The surface this antibody Fv covers lies on a bacterial plasmid stabilization system protein. It takes in a strand near the target's N-terminus, the helix that follows, a neighbouring helix and part of the C-terminal end, and it mixes hydrophobic side chains with charged ones. Every structure and outcome here is computed, and none comes from measurement.

Target sequence: MNVKKVLVLKEAAMDLEEGRLFYDRKEKGIGDYFFNCLISDLESIKLYAGVHSKRFGFYRILSKRFPFAIYYEIDKEIARVIAILDMRRDPAWIRGKLSVRKIT

Starting design: VH: QVQLVQSGAEVKKPGASVKVSCKASGYNSTILGLNWMRQAPGQGLEWMGWIFFNDGQQTYADKFQGRVTFTLDTSISTAYMELSRLRSDDTAVYYCARPQPGGGKRYGLKIWGQGTLVTVSS VL: DVVMTQSPLSLPVTLGQPASISCRSSQSPPPSNGIFYLHWYLQKPGQSPQLLIYEVSNRVSGVPDRFSGSGSGTDFTLKISRVEAEDVGVYYCMQSLHNLDTFGQGTKLEIK

Predicted starting complex, target first:
């Protein structure tokens, strides 16, 4: 699978910002570290798109350094990132988030 | 506190291009996503599109497809909007805006630049 | 293509009287989880727009409580319980849907 572009939807960008705030509140500077790690995880999608397992109908990649998952779909040459969510949240909550962001 | 400061007013002739800059400053000023709007004199706000991190992550409103390009230089926290093949009806104030950093999901555009007047006239 | 229709487009109001602004989306229905990405902005004369209300009904910190938002489905309303001189300007609704944002036409509020 040859993905040329990773497109982060607005909702997923906001998820990333929420995570940044969450970790920055725990300790000053962790928010930036979280952000940079998640950006690195997002960039890896170009290399590995389509080989990840699916969850709730979307490809799912686990962050290397944080308990977060990146959910994406593939449309031709574009990986569309629809959510970046804390894996410690209730699975029903995660499913709910993904269902309202699905674009048909 | 994040601030967005835009480049100064520009006067252009029809057929030319204009490039407006928007620089973010302040704590946690890394640009995650930046929206561009415009407002013609006496008219309403019009969303042009947005850019998120890196060169591959733009969305343009249909009206501007093929004429507008957003770019982002994260090393200097600056975004650019370039509009080509200018017409007189492109005369407007152009705004950049973003959600509050770390402000939680679903926040609208809380942080706005001061606006850049672009005048297209003969 | 989402179209946001505001009503009225011009709203002259006497000081101290209530005001109500309607915003209708051409797309129906919004997401089933009850989250509506509908925001209200005020642009005072000579200023950049300012966010008043996000997600239908949440006031931004510092916005007076005389401003309230409501609505669901395709119909949304901004209310001002008692209009003050500082409320003069143009009000915009904005909907974010499918990674696209759309502004209403604006409602110009004036004191009469």

Residues are numbered sequentially along each chain, not by an antibody numbering scheme. Each round makes one mutation in the reference, meaning the best design so far, and compares the resulting variant with it.

## Round 1: heavy-chain Q57Y

Heavy-chain Q57Y, in CDR-H2, is expected to hurt binding. It exchanges a flexible amide for a bulky aromatic ring. Neither the starting design nor the variant can be placed reliably on the target, so no contact explains the result, and the start remains the reference.

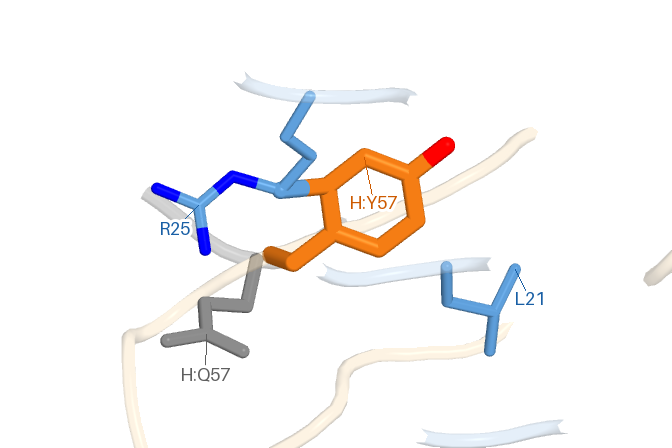
Heavy-chain Q57Y with the reference laid onto the variant's pose, showing the old side chain in gray, the new one in orange and target L21 and R25 in blue. Each close-up shows one of several predicted models, with close polar atoms joined by dashes; some don't hold up in repeat predictions, and the text doesn't count them.

## Round 2: heavy-chain P101R

Predicted binding is weaker with heavy-chain P101R. Proline restricts the CDR-H3 backbone, whereas arginine frees it and adds a positive charge. With both poses uncertain, we cannot tell whether either effect matters. Proline stays.

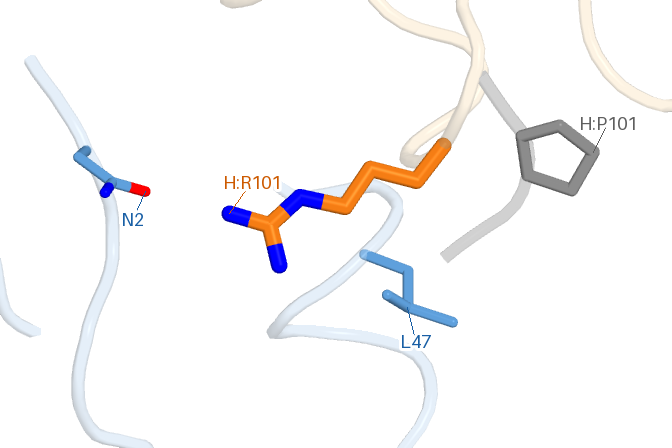
Heavy-chain P101R near target N2 and L47, with the reference laid onto the variant's pose.

## Round 3: heavy-chain W50Q

Heavy-chain W50Q is expected to reduce affinity and is dropped. CDR-H2 gives up a broad aromatic surface for a smaller polar group, though there is no dependable pose to show what either touches.

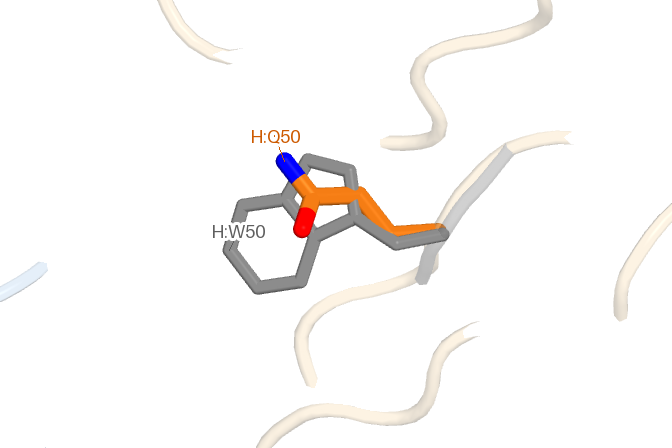
Heavy-chain W50Q, with the reference laid onto the variant's pose and no target residue near enough to draw.

## Round 4: heavy-chain N35R

The heavy-chain N35R variant is expected to be a weaker binder. A long, charged side chain replaces a compact, neutral one in CDR-H1. The binding geometry is unresolved for both designs, leaving the cause open, and asparagine is kept.

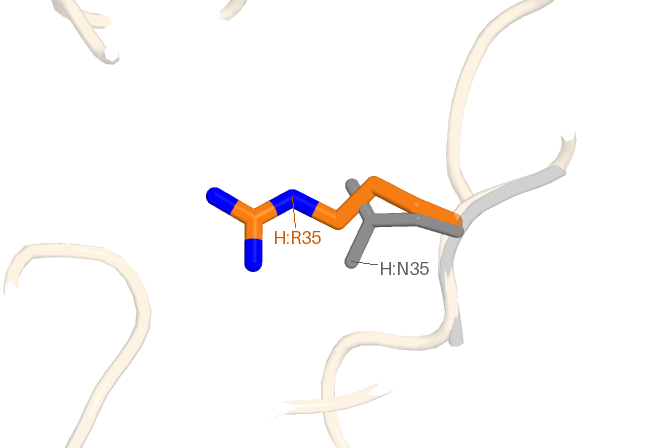
Heavy-chain N35R, overlaid in the variant's pose, with no target residue within drawing range.

## Round 5: heavy-chain T30L

Heavy-chain T30L, also in CDR-H1, is expected to hurt and is set aside. Leucine removes a hydroxyl and adds hydrophobic bulk, but neither residue can be assigned a target partner with confidence.

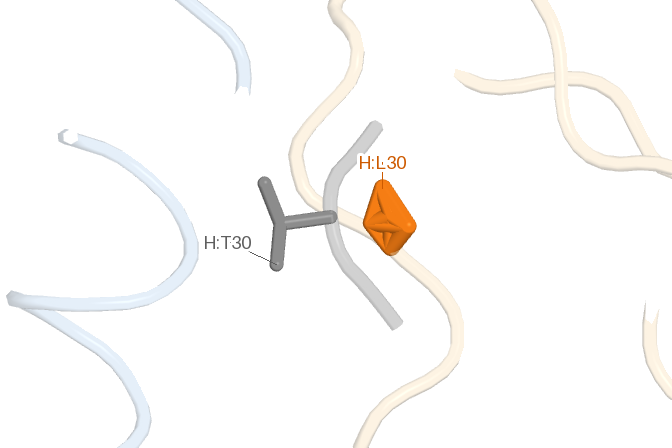
Heavy-chain T30L, overlaid in the variant's pose, with no target residue close enough to show.

## Round 6: light-chain N33D

With light-chain N33D, predicted binding is weaker. This CDR-L1 mutation keeps nearly the same shape while adding a negative charge. Both poses are too doubtful to tie that charge to a target residue, and the reference is unchanged.

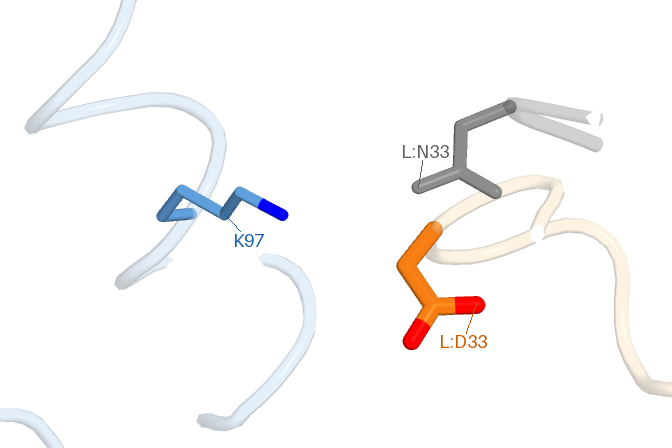
Light-chain N33D and target K97, with the reference laid onto the variant's pose.

## Round 7: heavy-chain L32T

Heavy-chain L32T is expected to reduce affinity, so leucine stays in CDR-H1. Threonine is shorter and more polar, offering less hydrophobic surface to bury, but there is no trustworthy interface in which to check that explanation.

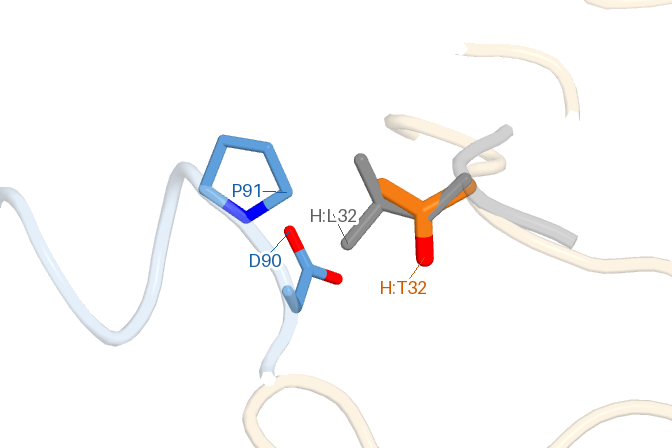
Heavy-chain L32T with target D90 and P91, overlaid in the variant's pose.

## Round 8: heavy-chain W50V

Heavy-chain W50V is expected to make a weaker binder. Hydrophobic valine and polar glutamine both fall short of tryptophan, which suggests that its size or flat ring matters. The poses remain too unreliable to confirm this, and tryptophan is retained.

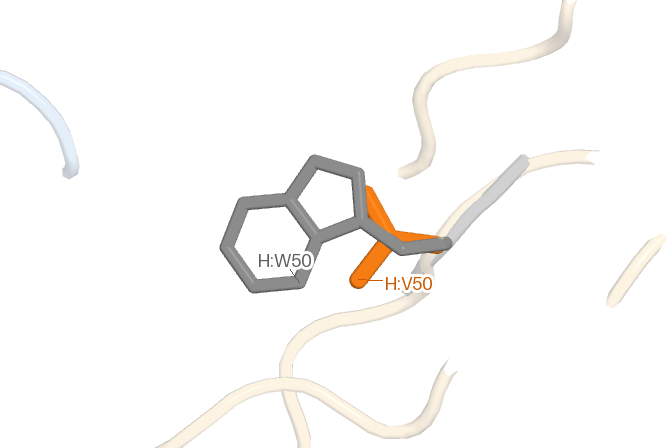
Heavy-chain W50V, overlaid in the variant's pose, with no target residue near enough to appear.

## Round 9: heavy-chain R98K

Predicted binding is far stronger with heavy-chain R98K, and this variant becomes the reference. The antibody, previously hard to place, now has a well-defined pose in which heavy-chain K98, at the base of CDR-H3, forms a salt bridge with E17 on a target helix.

Both side chains are positive, so charge alone cannot explain the difference. Lysine's small amino group may fit where arginine's broad guanidinium does not, although we have no reliable arginine pose for comparison.

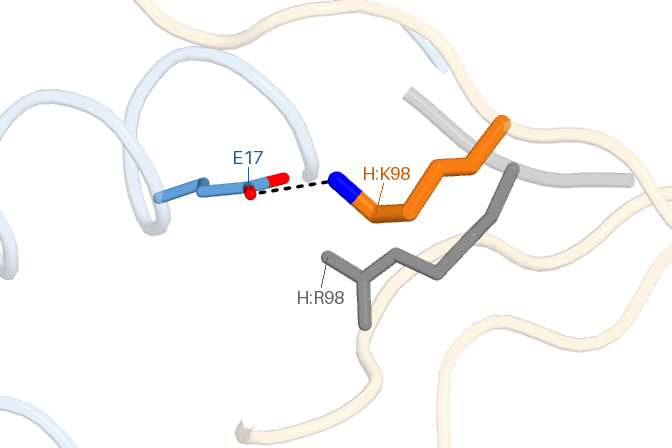
Heavy-chain R98K with target E17.

## Round 10: heavy-chain P101R

Heavy-chain P101R, now made alongside heavy-chain K98, is expected to reduce affinity sharply. In the reference, the proline rests against target E17 and L21; with arginine, the antibody no longer has a clear placement. The compact ring probably both fits the helix surface and holds CDR-H3 in shape, and it is kept.

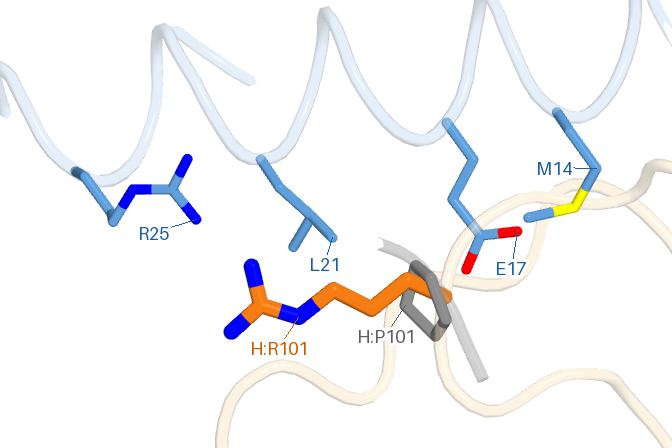
Heavy-chain P101R with target M14, E17, L21 and R25, the variant laid onto the reference's pose.

## Round 11: light-chain S32W

The light-chain S32W variant is expected to be a much weaker binder and is discarded. The CDR-L1 serine only grazes target K102 and I103, yet tryptophan leaves the whole pose uncertain. There may be too little room for an indole ring beside the target's C-terminus: a faint contact need not mean there is space to fill.

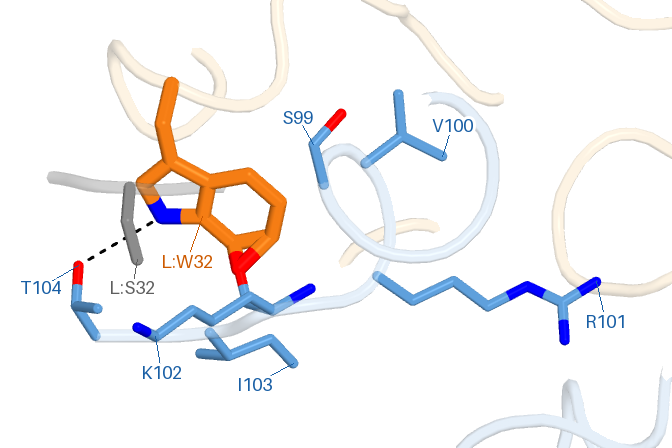
Light-chain S32W beside target residues S99 through T104.

## Round 12: heavy-chain N54F

Heavy-chain N54F is expected to enhance affinity and is carried forward. The CDR-H2 asparagine has no consistent target partner, whereas phenylalanine nestles against V6 and V8 on the target's strand and I39, L42 and E43 on a helix. An aromatic ring suits this largely hydrophobic patch, and burying it plausibly drives the gain.

The neighbours adjust too. Heavy-chain D55 gains a salt bridge with target K46 and heavy-chain Q57 meets target L7, while heavy-chain F52 loses contact with target L16.

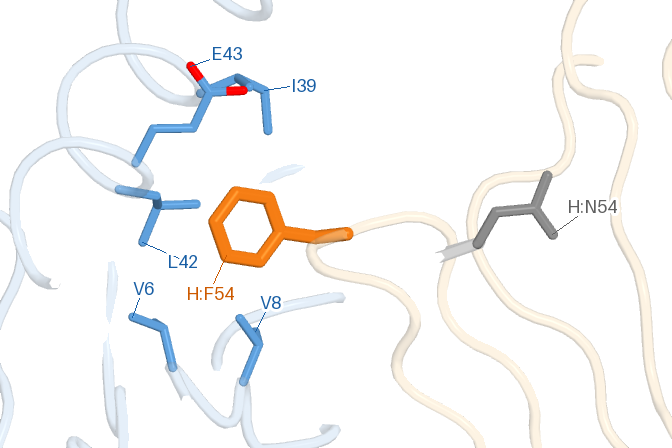
Heavy-chain N54F with target V6, V8, I39, L42 and E43, the earlier binder laid onto the variant's pose.

## Round 13: heavy-chain P101W

Predicted binding weakens with heavy-chain P101W. Proline touches target M14, E17 and L21; tryptophan keeps the first two but loses L21, and the salt bridge from heavy-chain K98 to target E17 disappears. Taken with the arginine results, this suggests that a large side chain here disturbs the seating of CDR-H3 on the helix. Proline remains.

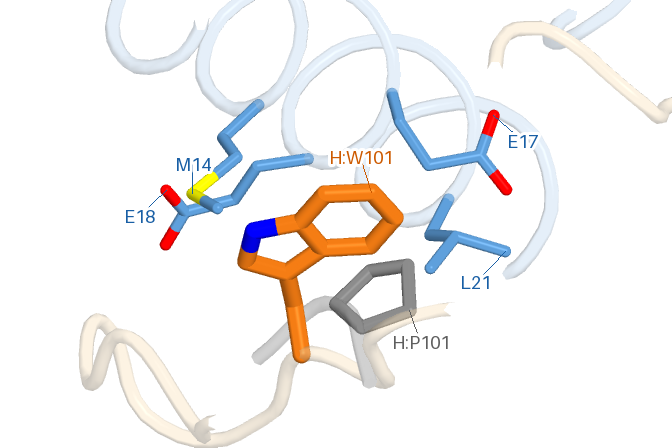
Heavy-chain P101W with target M14, E17, E18 and L21.

## Round 14: heavy-chain F52L

Heavy-chain F52L, in CDR-H2, is expected to hurt binding greatly and is not kept. Leucine reaches target V8 and A13 just as phenylalanine does, so the visible differences lie elsewhere. Heavy-chain W50 parts from target A13 and heavy-chain Y107 from target E11, and a new hydrogen bond from heavy-chain N28 to target R20 does not compensate. The phenyl ring may brace the surrounding interface in a way that leucine cannot.

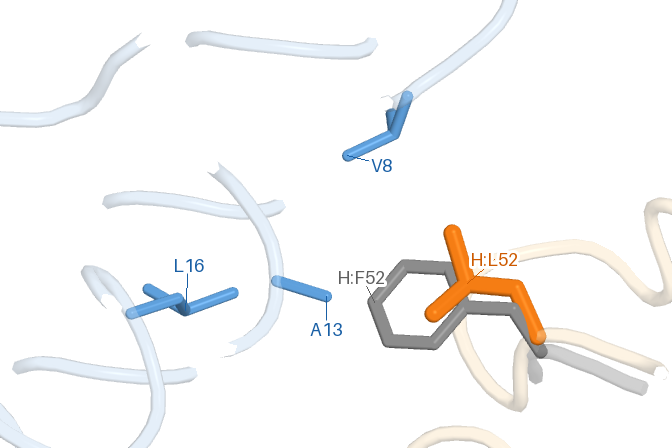
Heavy-chain F52L with target V8, A13 and L16.

## Round 15: heavy-chain N35W

Heavy-chain N35W is expected to reduce affinity. Asparagine hydrogen-bonds to target K10, while tryptophan merely lies against it. Light-chain Y37 also loses contact with target E11, and light-chain N99 loses both its contact with target L9 and its hydrogen bond to the target K10 backbone. Extra bulk seems to dislodge the nearby light chain, and limited room would also fit the earlier arginine result. Asparagine stays.

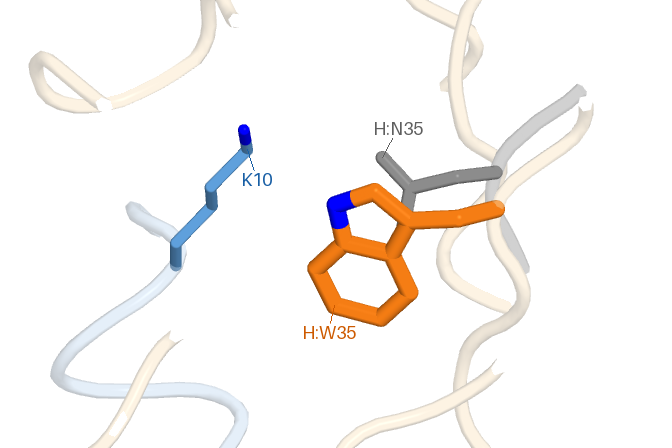
Heavy-chain N35W with target K10.

## Round 16: heavy-chain F53E

Predicted binding is essentially unchanged by heavy-chain F53E, so the reference stands. The CDR-H2 phenylalanine contacts target F35 and I39, while glutamate reaches only F35. Trading an aromatic ring for a charge at no evident cost suggests a partly exposed position whose contact with target I39 is dispensable. Light-chain N33 also gains a contact with target V100, which could offset a small loss.

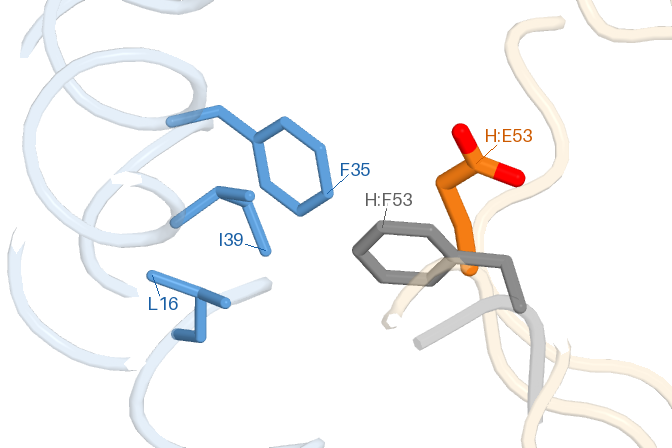
Heavy-chain F53E with target L16, F35 and I39.

## Round 17: light-chain P31D

The light-chain P31D variant is expected to be a weaker binder. The CDR-L1 proline only brushes target S99, and aspartate forms a hydrogen bond with it, but light-chain Y37 loses contact with target E11. The new bond may not repay the cost of loosening the loop and drawing a charge partly out of water. Proline is retained.

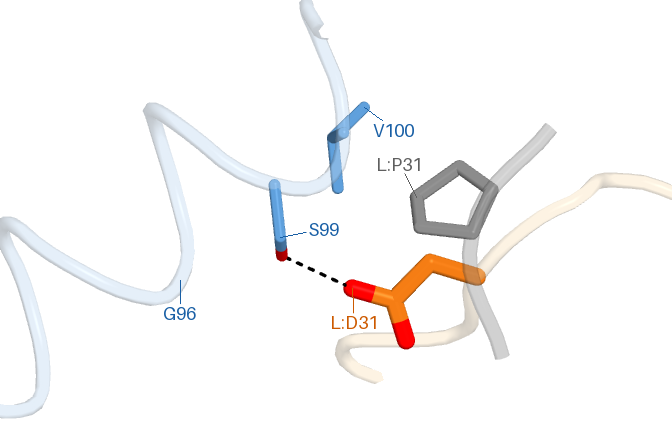
Light-chain P31D with target G96, S99 and V100, the reference laid onto the variant's pose.

## Round 18: heavy-chain F53R

Heavy-chain F53R is expected to help, and it joins the reference. Like glutamate, arginine keeps the contact with target F35 and gives up target I39; this time, heavy-chain T30 also comes to rest against target R20. Arginine's long aliphatic stem may cover target F35 while its charged tip stays in water. It forms no salt bridge with the target, so the contacts only partly explain its advantage.

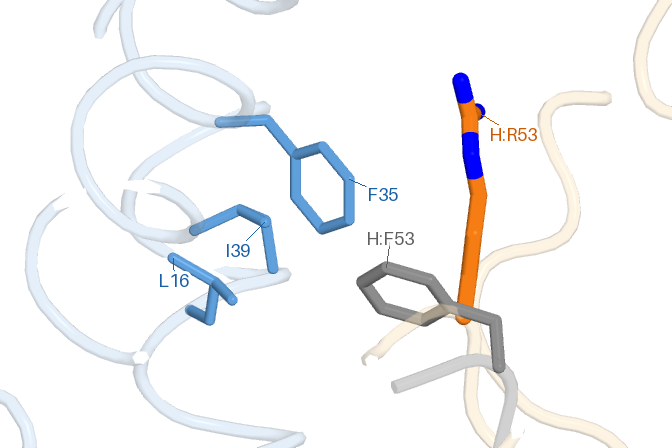
Heavy-chain F53R with target L16, F35 and I39.

## The resulting design and the target's preferences

The highest-ranked variant combines heavy-chain R98K, N54F and F53R with the starting light chain. Its predicted binding is far stronger than that of the start, and its modelled interface is well defined.

Final design: VH: QVQLVQSGAEVKKPGASVKVSCKASGYNSTILGLNWMRQAPGQGLEWMGWIFRFDGQQTYADKFQGRVTFTLDTSISTAYMELSRLRSDDTAVYYCAKPQPGGGKRYGLKIWGQGTLVTVSS VL: DVVMTQSPLSLPVTLGQPASISCRSSQSPPPSNGIFYLHWYLQKPGQSPQLLIYEVSNRVSGVPDRFSGSGSGTDFTLKISRVEAEDVGVYYCMQSLHNLDTFGQGTKLEIK

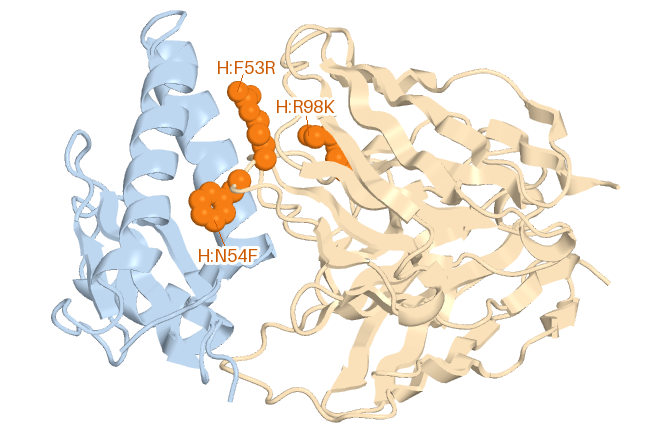
The whole final complex, with the target in pale blue, the binder in pale orange and the side chains from heavy-chain F53R, N54F and R98K as orange spheres.

The predictions favor hydrophobic cover where the target's strand meets its helices. Heavy-chain F54 occupies the patch around target V6, V8, I39 and L42, while heavy-chain F52 and W50 meet target A13, and both rank above the smaller replacements tried. Around these rings, heavy-chain D55 pairs with target K46, and heavy-chain Q57 hydrogen-bonds to the target V8 backbone. Heavy-chain position 53 tolerates either charge, with arginine preferred.

Along the acidic face of the target's helix, the predictions favor well-fitted positive side chains. Lysine at heavy-chain 98 pairs with target E17, and heavy-chain R106, which no round tests, pairs with target D15 and E18 despite lying near the like charge of target R101. Compact heavy-chain P101 and hydrophobic heavy-chain L32 lie against the same helix. Target K10 is best served by short polar partners, taking a hydrogen bond from heavy-chain N35 and a salt bridge from light-chain D101.

The changes to avoid, according to the predictions, are arginine at heavy-chain 98, loss of the rings at heavy-chain 50 and 52, and added bulk at heavy-chain 35, heavy-chain 101 or light-chain 32. Replacing the proline at light-chain 31 with aspartate is also disfavored, even though it adds a hydrogen bond. On this surface, a new contact is expected to help mainly when the contacts around it can largely stay in place.